# Tuning a nanobody against rapeseed ClpB4

The starting design was a 119-residue nanobody aimed at a sequence from ClpB4, a mitochondrial-like chaperone of Brassica napus.

Target: MNCFQWVQMRRVKNRLEENKIKLEYTQEAVDHLAQLGFDPNNGARPVKRVIEKIVKKEIANKVLKGEFAADDTILLDVDQTSNELVIKKLESDAPVEEMAA

Starting nanobody: QVQLVESGGGLVQAGGSLRLSCAASGSISSIYAMGWYRQAPGKQRELVATIKPLEDTEYADSVKGRFTISRDNAKNTVYLQMNSLKPEDTAVYYCRHLIVRDGRRYEYWGQGTQVTVSS

Co-folded model of the target and the binder:
Amino acid sequence: MNCFQWVQMRRVKNRLEENKIKLEYTQEAVDHLAQLGFDPNNGARPVKRVIEKIVKKEIANKVLKGEFAADDTILLDVDQTSNELVIKKLESDAPVEEMAA
Amino acid sequence: QVQLVESGGGLVQAGGSLRLSCAASGSISSIYAMGWYRQAPGKQRELVATIKPLEDTEYADSVKGRFTISRDNAKNTVYLQMNSLKPEDTAVYYCRHLIVRDGRRYEYWGQGTQVTVSS
């Protein structure tokens, strides 16, 4: 049950939507943040700090650099090569292709 | 390649319960969303339930309060718990995953599992 641990992420999402920017994330990104923020003595507190330090700061930097505009969707994911959190732009809301087995 | 395999369908009396499972295999990364759709004979496929990260769930109005979507990330499996089943729930149920690759969402479907609810 991670709802209280993730309040800060929902606040970031809501703040961005006030500026017409959507924030989405993959399951891998959420799992990665949970791993980075795990502290058996504090639980949810370290996840809040990870979100504030990494997610919020990186998004602000990219918005300042003009990488995102109104109606864009930001995707928080994990890069498979570096195993680090990355912030990307989703190209479309609609699915593009179905891959046959 | 990603394959989705549904299970848990079958015949059940009205008021009964079923639990559907959908296991994903293959090159699975960057999971954006998982969900269940259904198609009754002579009708178009309709959304039943979706789940996104951070337990972000949505349900069709016709199933709210009766159906619960959940997932087990360790098993790459999504579930649909169906309670208080009605004959109107009779349909083929399809699992869907959305996976992000190169900034785009790719859609994968299972082959479906039959659910039949008798009076």

Numbering runs sequentially along each chain, with no antibody scheme. All structures and changes in binding described here were computed, not measured.

The nanobody's CDR1 lay against target Q27 and E28. CDR2 placed L54 among target W6, M9, Y25 and V30, while its K52 formed a salt bridge with target E24. CDR3 covered target L75 and L90 and followed the C-terminal tail. Each trial made substitutions in the template, the best design up to that point.

## Trial 1: L54->K

L54->K in CDR2 was strongly disfavored by the calculation. The leucine had nestled among target W6, M9, Y25 and V30, and the lysine variant could not be placed reliably. Burying a charge in this hydrophobic patch was probably too costly.

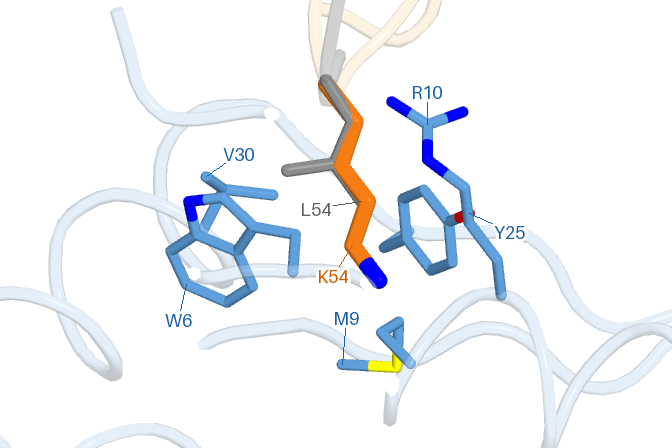
L54->K laid onto the earlier pose near target W6, M9, Y25 and V30, with the old side chain gray, the new one orange and target residues blue. Each close-up shows one of several predicted models, with close polar atoms joined by dashes; only those that persist from model to model count as bonds in the text.

## Trial 2: V100->A

With V100->A in CDR3, predicted binding improved. Valine had touched target L75 and L90, whereas alanine reached only L75. The binder's R105 gained a hydrogen bond to target T73, though CDR1 lost bonds to target E24 and E28. The smaller side chain may have let the loop settle more comfortably. This became the template.

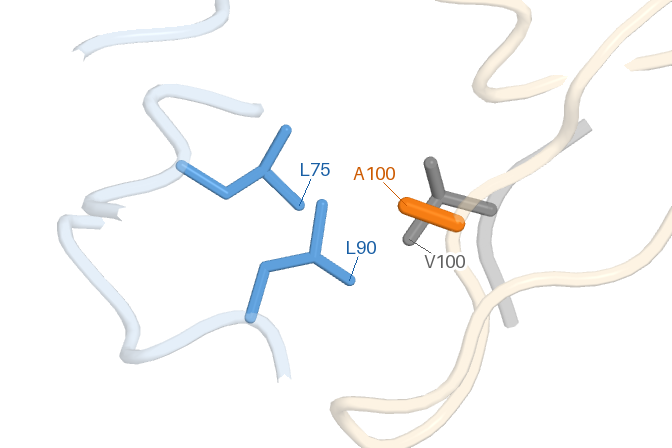
V100->A beside target L75 and L90.

## Trial 3: S30->A and R101->K

S30->A in CDR1 and R101->K in CDR3 made a poorer predicted binder. Serine had hydrogen-bonded to target D77 and, through its backbone, to E28. Alanine only grazed them, and the backbone bond from binder I31 to target Q27 disappeared. Neither residue at 101 had a lasting contact, which suggested CDR1 as the source of the loss.

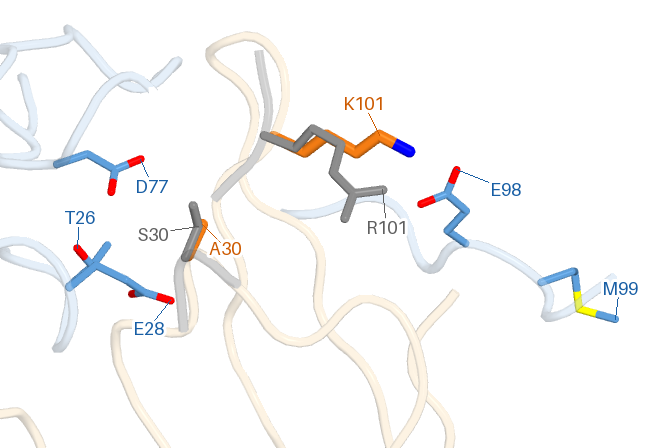
S30->A and R101->K with target T26, E28, D77, E98 and M99.

## Trial 4: S30->V and Y106->V

Predicted affinity was much lower with S30->V and the CDR3 substitution Y106->V. Like alanine, valine at 30 lost the bonds to target E28 and D77, and binder I31 again let go of target Q27. Valine at 106 gave up the tyrosine's contact with target M99, so either site could have contributed.

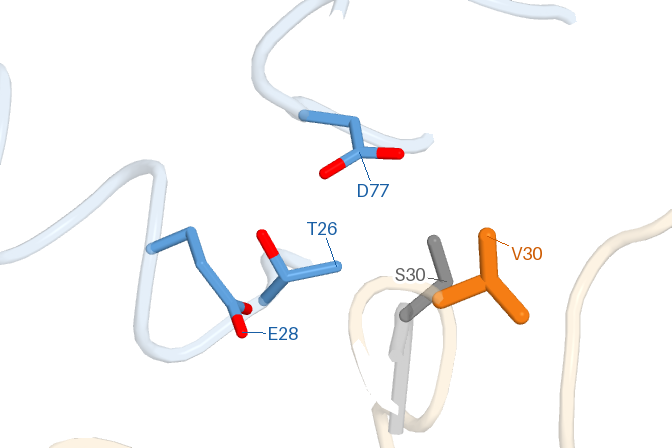
S30->V near target T26, E28 and D77.

## Trial 5: S30->G and D56->E

The modelled interface improved with S30->G and the CDR2 substitution D56->E. Glycine lost the bond to target D77 but kept the backbone bond to E28. Glutamate, one carbon longer than aspartate, preserved the salt bridge with target K13 and also reached Y25, resting against it and forming a hydrogen bond. That reach was a plausible benefit, though it was not tested alone. Both substitutions were carried forward.

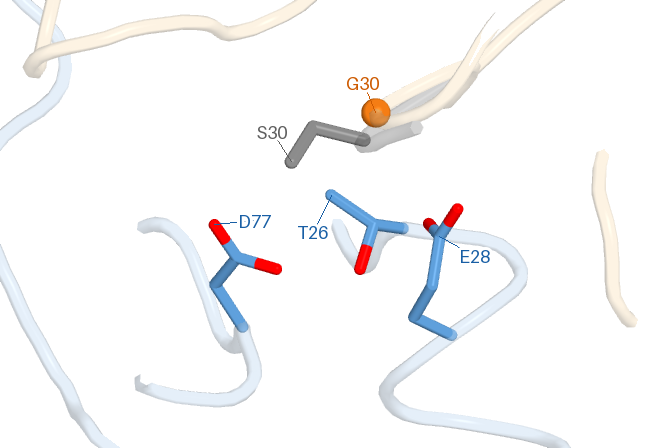
S30->G near target T26, E28 and D77.

## Trial 6: P53->S and L54->M

Combining P53->S and L54->M in CDR2 reduced predicted binding. Proline had fitted against target Y25, T26, Q27 and V30, while serine offered just a hydrogen bond to the Y25 backbone. Methionine kept the leucine's hydrophobic partners and added target M1, but binder E56 lost its hold on Y25. The lost packing probably outweighed the gains.

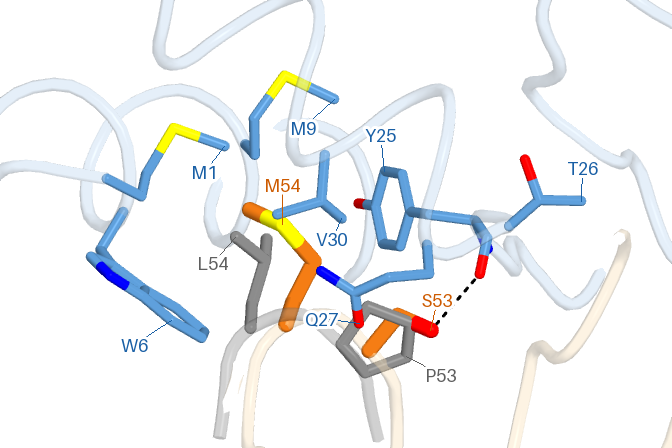
P53->S and L54->M among target M1, W6, M9, Y25, T26, Q27 and V30.

## Trial 7: R104->Y

R104->Y in CDR3 left predicted binding essentially unchanged. Arginine had only brushed the target, whereas tyrosine lay against target E91, D93, A94 and P95. Binder R105 gained a backbone bond to target E91 and lost its bond to T73. More contact brought no clear advantage, and the template was retained.

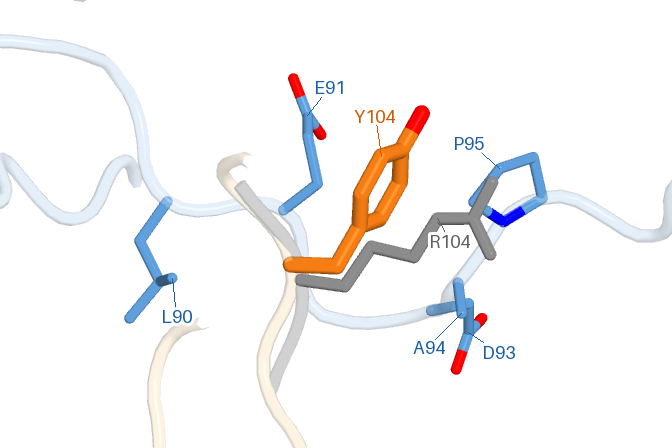
R104->Y beside target L90, E91, D93, A94 and P95.

## Trial 8: E55->D and I99->T

The calculation favored E55->D in CDR2 together with I99->T in CDR3. Neither original residue had a persistent contact. Aspartate only skimmed target M1, and threonine stayed out of contact, so direct interactions did not explain the gain. The effect may have come through loop shape: binder L98 met target P95, binder R104 met target E91, and binder R101 formed a salt bridge with target E98. The pair joined the template.

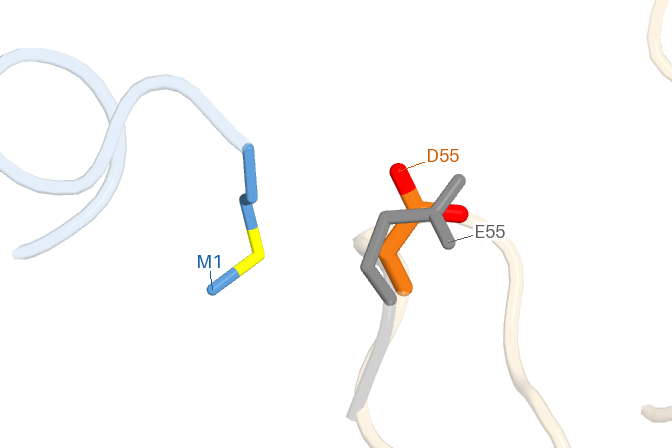
E55->D near target M1.

## Trial 9: A100->Q and E107->S

The modelled interface deteriorated sharply with A100->Q and E107->S, both in CDR3. Glutamine extended beyond target L75 to L90. Serine removed a negative charge near target E97, but its backbone bonded to target E97 and M99 instead of V96 and E98. With the tail shifted, the contacts from binder L98 to target P95, R101 to E98 and G103 to E91 were lost. New bonds apparently did not compensate.

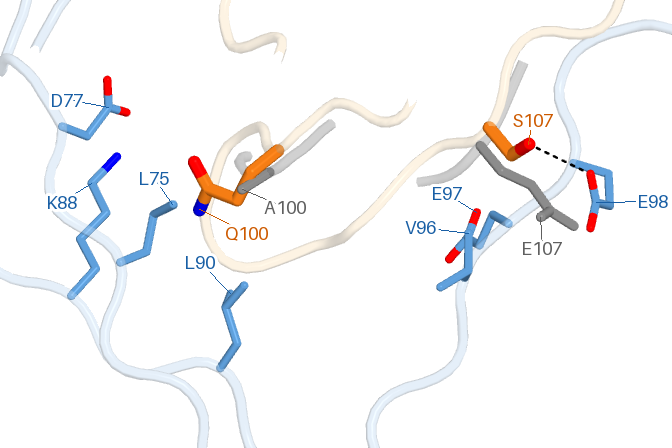
A100->Q and E107->S with target L75, L90, V96, E97 and E98.

## Trial 10: L54->I and A100->R

L54->I with A100->R gave lower predicted affinity. Isoleucine kept the leucine's hydrophobic partners and added target R10. Arginine reached target L90 and formed a salt bridge with E24, yet the same CDR3 contacts with target P95, E98 and E91 vanished as in trial 9. The repetition suggested that a long side chain at 100 disturbed the loop.

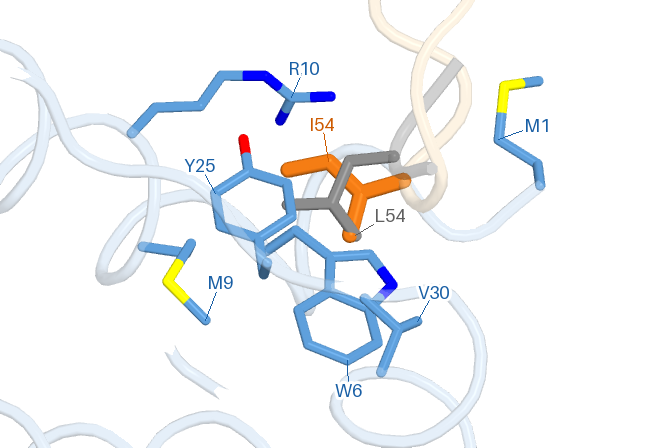
L54->I among target W6, M9, R10, Y25 and V30.

## Trial 11: P53->R and G103->R

P53->R and the CDR3 substitution G103->R produced a far poorer predicted binder. Proline had sat snugly against target Y25 through Q27 and V30, and glycine had shared a backbone bond with target E91. No dependable binding arrangement emerged for the variant. Either arginine may have been too bulky for its position.

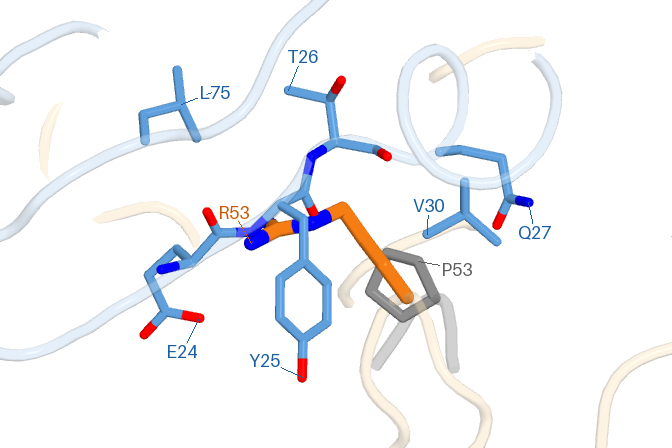
P53->R laid onto the earlier pose near target Y25, T26, Q27 and V30.

## Trial 12: R101->G

Predicted binding was reduced by R101->G. The arginine's salt bridge with target E98 disappeared, and binder R104 no longer rested on target E91. Although R101 had lacked a stable partner in trial 3, it now seemed to help secure the acidic tail. Glycine may also have loosened the loop.

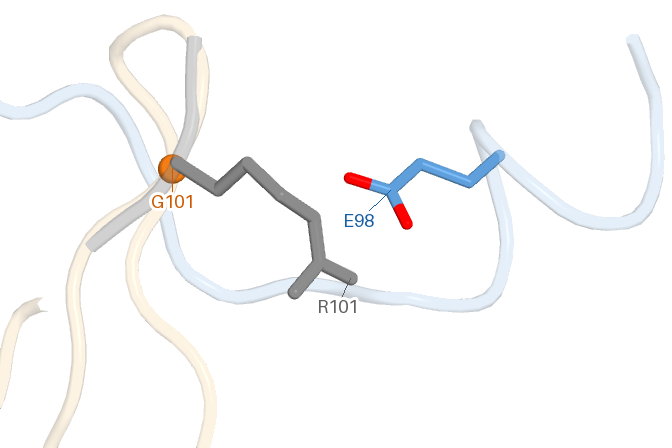
R101->G near target E98.

## Trial 13: Y32->H and G103->D

The calculation strongly disfavored Y32->H in CDR1 combined with G103->D. Tyrosine had spanned target E24 and L90, and glycine had bonded to the backbone of target E91. The variant's position was too uncertain to read new contacts. A smaller ring at 32, or a charged side chain in place of glycine, could have been responsible.

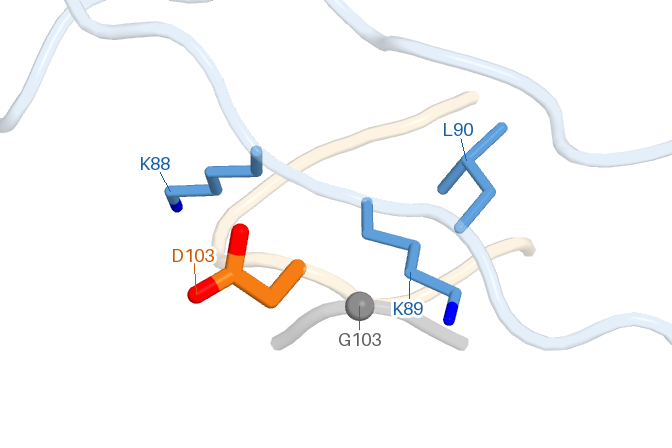
G103->D laid onto the earlier pose near target K88, K89 and L90.

## Trial 14: E56->F and Y108->N

With E56->F and the CDR3 substitution Y108->N, predicted affinity fell steeply. Phenylalanine could supply neither the glutamate's salt bridge with target K13 nor its hydrogen bond to Y25, and asparagine removed the ring that had lain against target E98. The model found no trustworthy placement, so the two effects could not be separated.

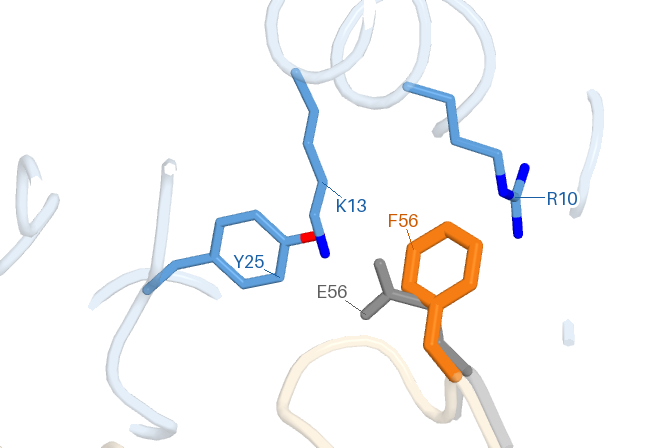
E56->F laid onto the earlier pose near target R10, K13 and Y25.

## Trial 15: I31->P and E56->N

I31->P in CDR1, paired with E56->N, greatly reduced predicted binding. Isoleucine had made a backbone hydrogen bond with target Q27, and proline has no amide hydrogen to donate. Asparagine lacked the charge that had paired with target K13. Either could explain why the complex was no longer modelled with confidence.

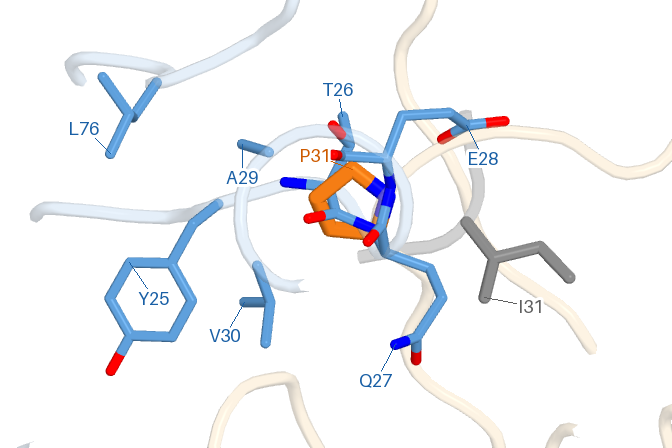
I31->P laid onto the earlier pose near target T26, Q27 and E28.

## Trial 16: E56->L and G103->Y

E56->L and G103->Y made a much poorer predicted binder. The nanobody shifted on the target. Leucine lay against target K56 and K57 instead of K13 and Y25, while tyrosine touched target E67, F68 and A69 and hydrogen-bonded to D72. These contacts seemed a weak replacement for the original anchors.

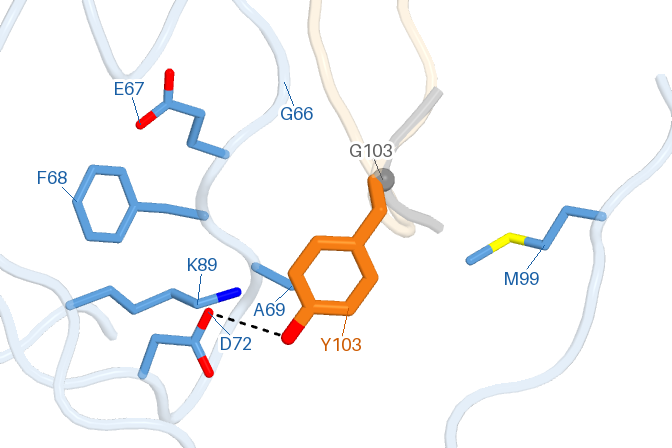
G103->Y, with the old binder laid onto the new pose, near target E67, F68, A69 and D72.

## Trial 17: G30->Y and Y32->F

The modelled interface deteriorated markedly with G30->Y and Y32->F. Tyrosine at 30 kept the backbone bond to target E28, spread over T26, E28, D77 and Q80, and hydrogen-bonded to Q80. Phenylalanine held target E24 but lost L90, and binder W109 left target E97. The contacts did not readily explain so large a drop.

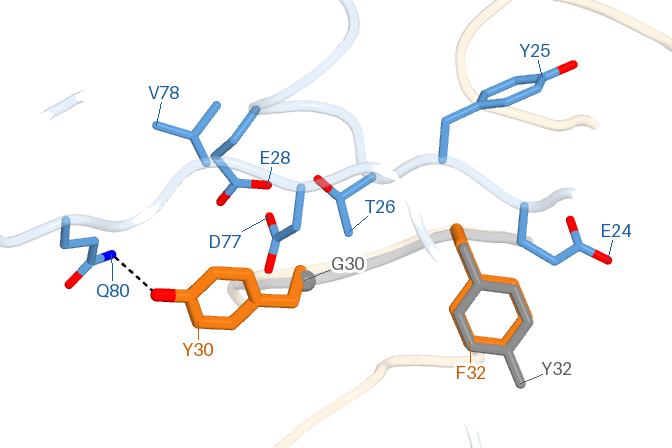
G30->Y and Y32->F with target E24, T26, E28, D77 and Q80.

## Trial 18: G103->S and R105->F

Predicted affinity was far lower for G103->S with R105->F in CDR3. Serine preserved the backbone bond with target E91. Phenylalanine kept contact with target L90, P95 and V96 but lost the arginine's hydrogen bonds to T73 and the E91 backbone. Binder R104 also lost a salt bridge with target E91, and binder E56 no longer leaned on target Y25.

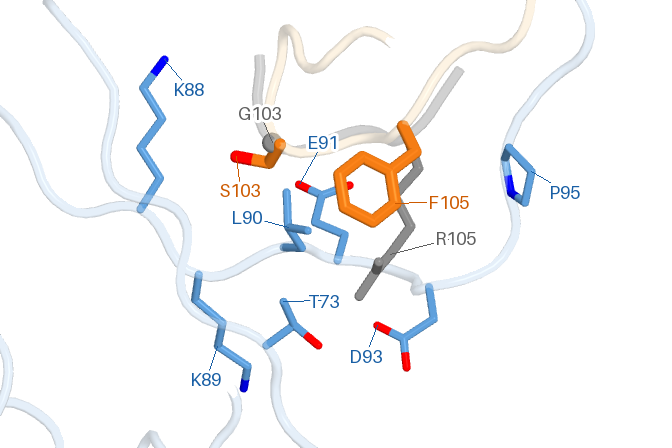
G103->S and R105->F with target T73, L90, E91, D93 and P95.

## Trial 19: R105->N and Y106->F

R105->N and Y106->F made no appreciable difference to predicted binding. Asparagine retained contact with target L90 and P95 and the backbone bond with V96, while phenylalanine covered target V96 and E98 as tyrosine had. The bonds from position 105 to target T73 and E91 were again absent, so their loss alone was unlikely to explain trial 18. The template stayed.

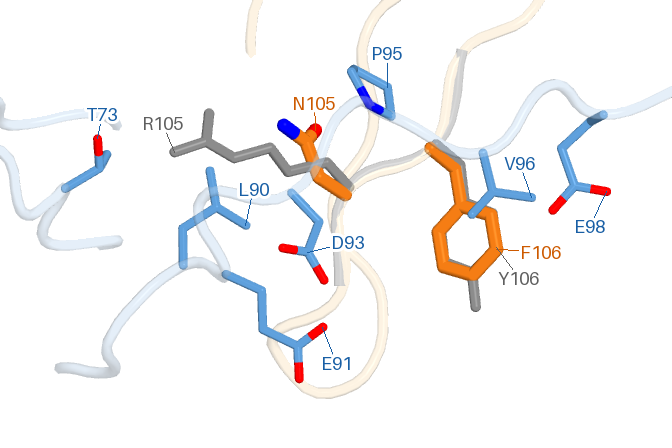
R105->N and Y106->F with target T73, L90, E91, P95, V96 and E98.

## The resulting design

The best design came from trial 8 and carried S30->G, E55->D, D56->E, I99->T and V100->A. It was a far better predicted binder than the start, with a confidently modelled interface.

Sequence: QVQLVESGGGLVQAGGSLRLSCAASGSISGIYAMGWYRQAPGKQRELVATIKPLDETEYADSVKGRFTISRDNAKNTVYLQMNSLKPEDTAVYYCRHLTARDGRRYEYWGQGTQVTVSS

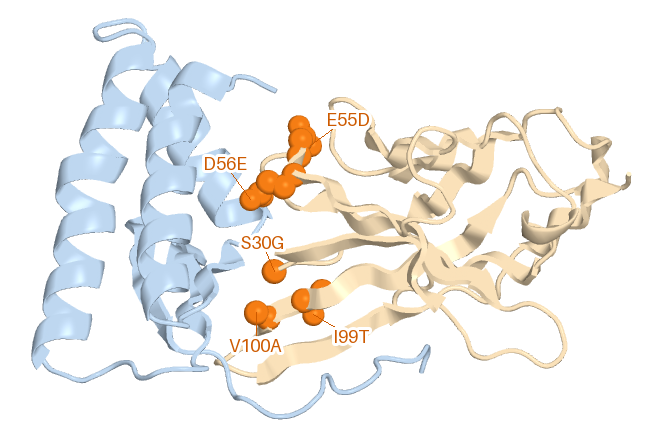
The whole final complex, with the target pale blue, the binder pale orange and side chains that differ from the start as orange spheres.

## What this target wants from a binder

In CDR2, the predictions favored leucine at 54 for the hydrophobic patch of target W6, M9, Y25 and V30, with compact P53 beside it. They favored glutamate at 56, long enough to reach target K13 and Y25, and the binder's K52 remained paired with target E24. In CDR1, the preferred design used G30 and I31 for backbone bonds to target E28 and Q27, and Y32 to span target E24 and L90.

In CDR3, the calculation preferred a small alanine at 100 against target L75, arginine at 101 for target E98, and glycine at 103 beside target E91. Backbone bonds from binder 105 and 107 held the tail. Binder positions 104 to 106 tolerated some variation, including tyrosine at 104 and the pairing of N105 with F106.

The predictions argued against a positive charge at binder 54 and against removing the arginine at 101. Variants with a long side chain at 100, an uncharged residue at 56, any replacement of G103, or alanine, valine or tyrosine at 30 were also disfavored, although each carried a second substitution. Extra contacts were not enough to improve predicted binding, and the favored designs kept the CDR1 backbone bonds and the CDR2 hydrophobic anchor in place.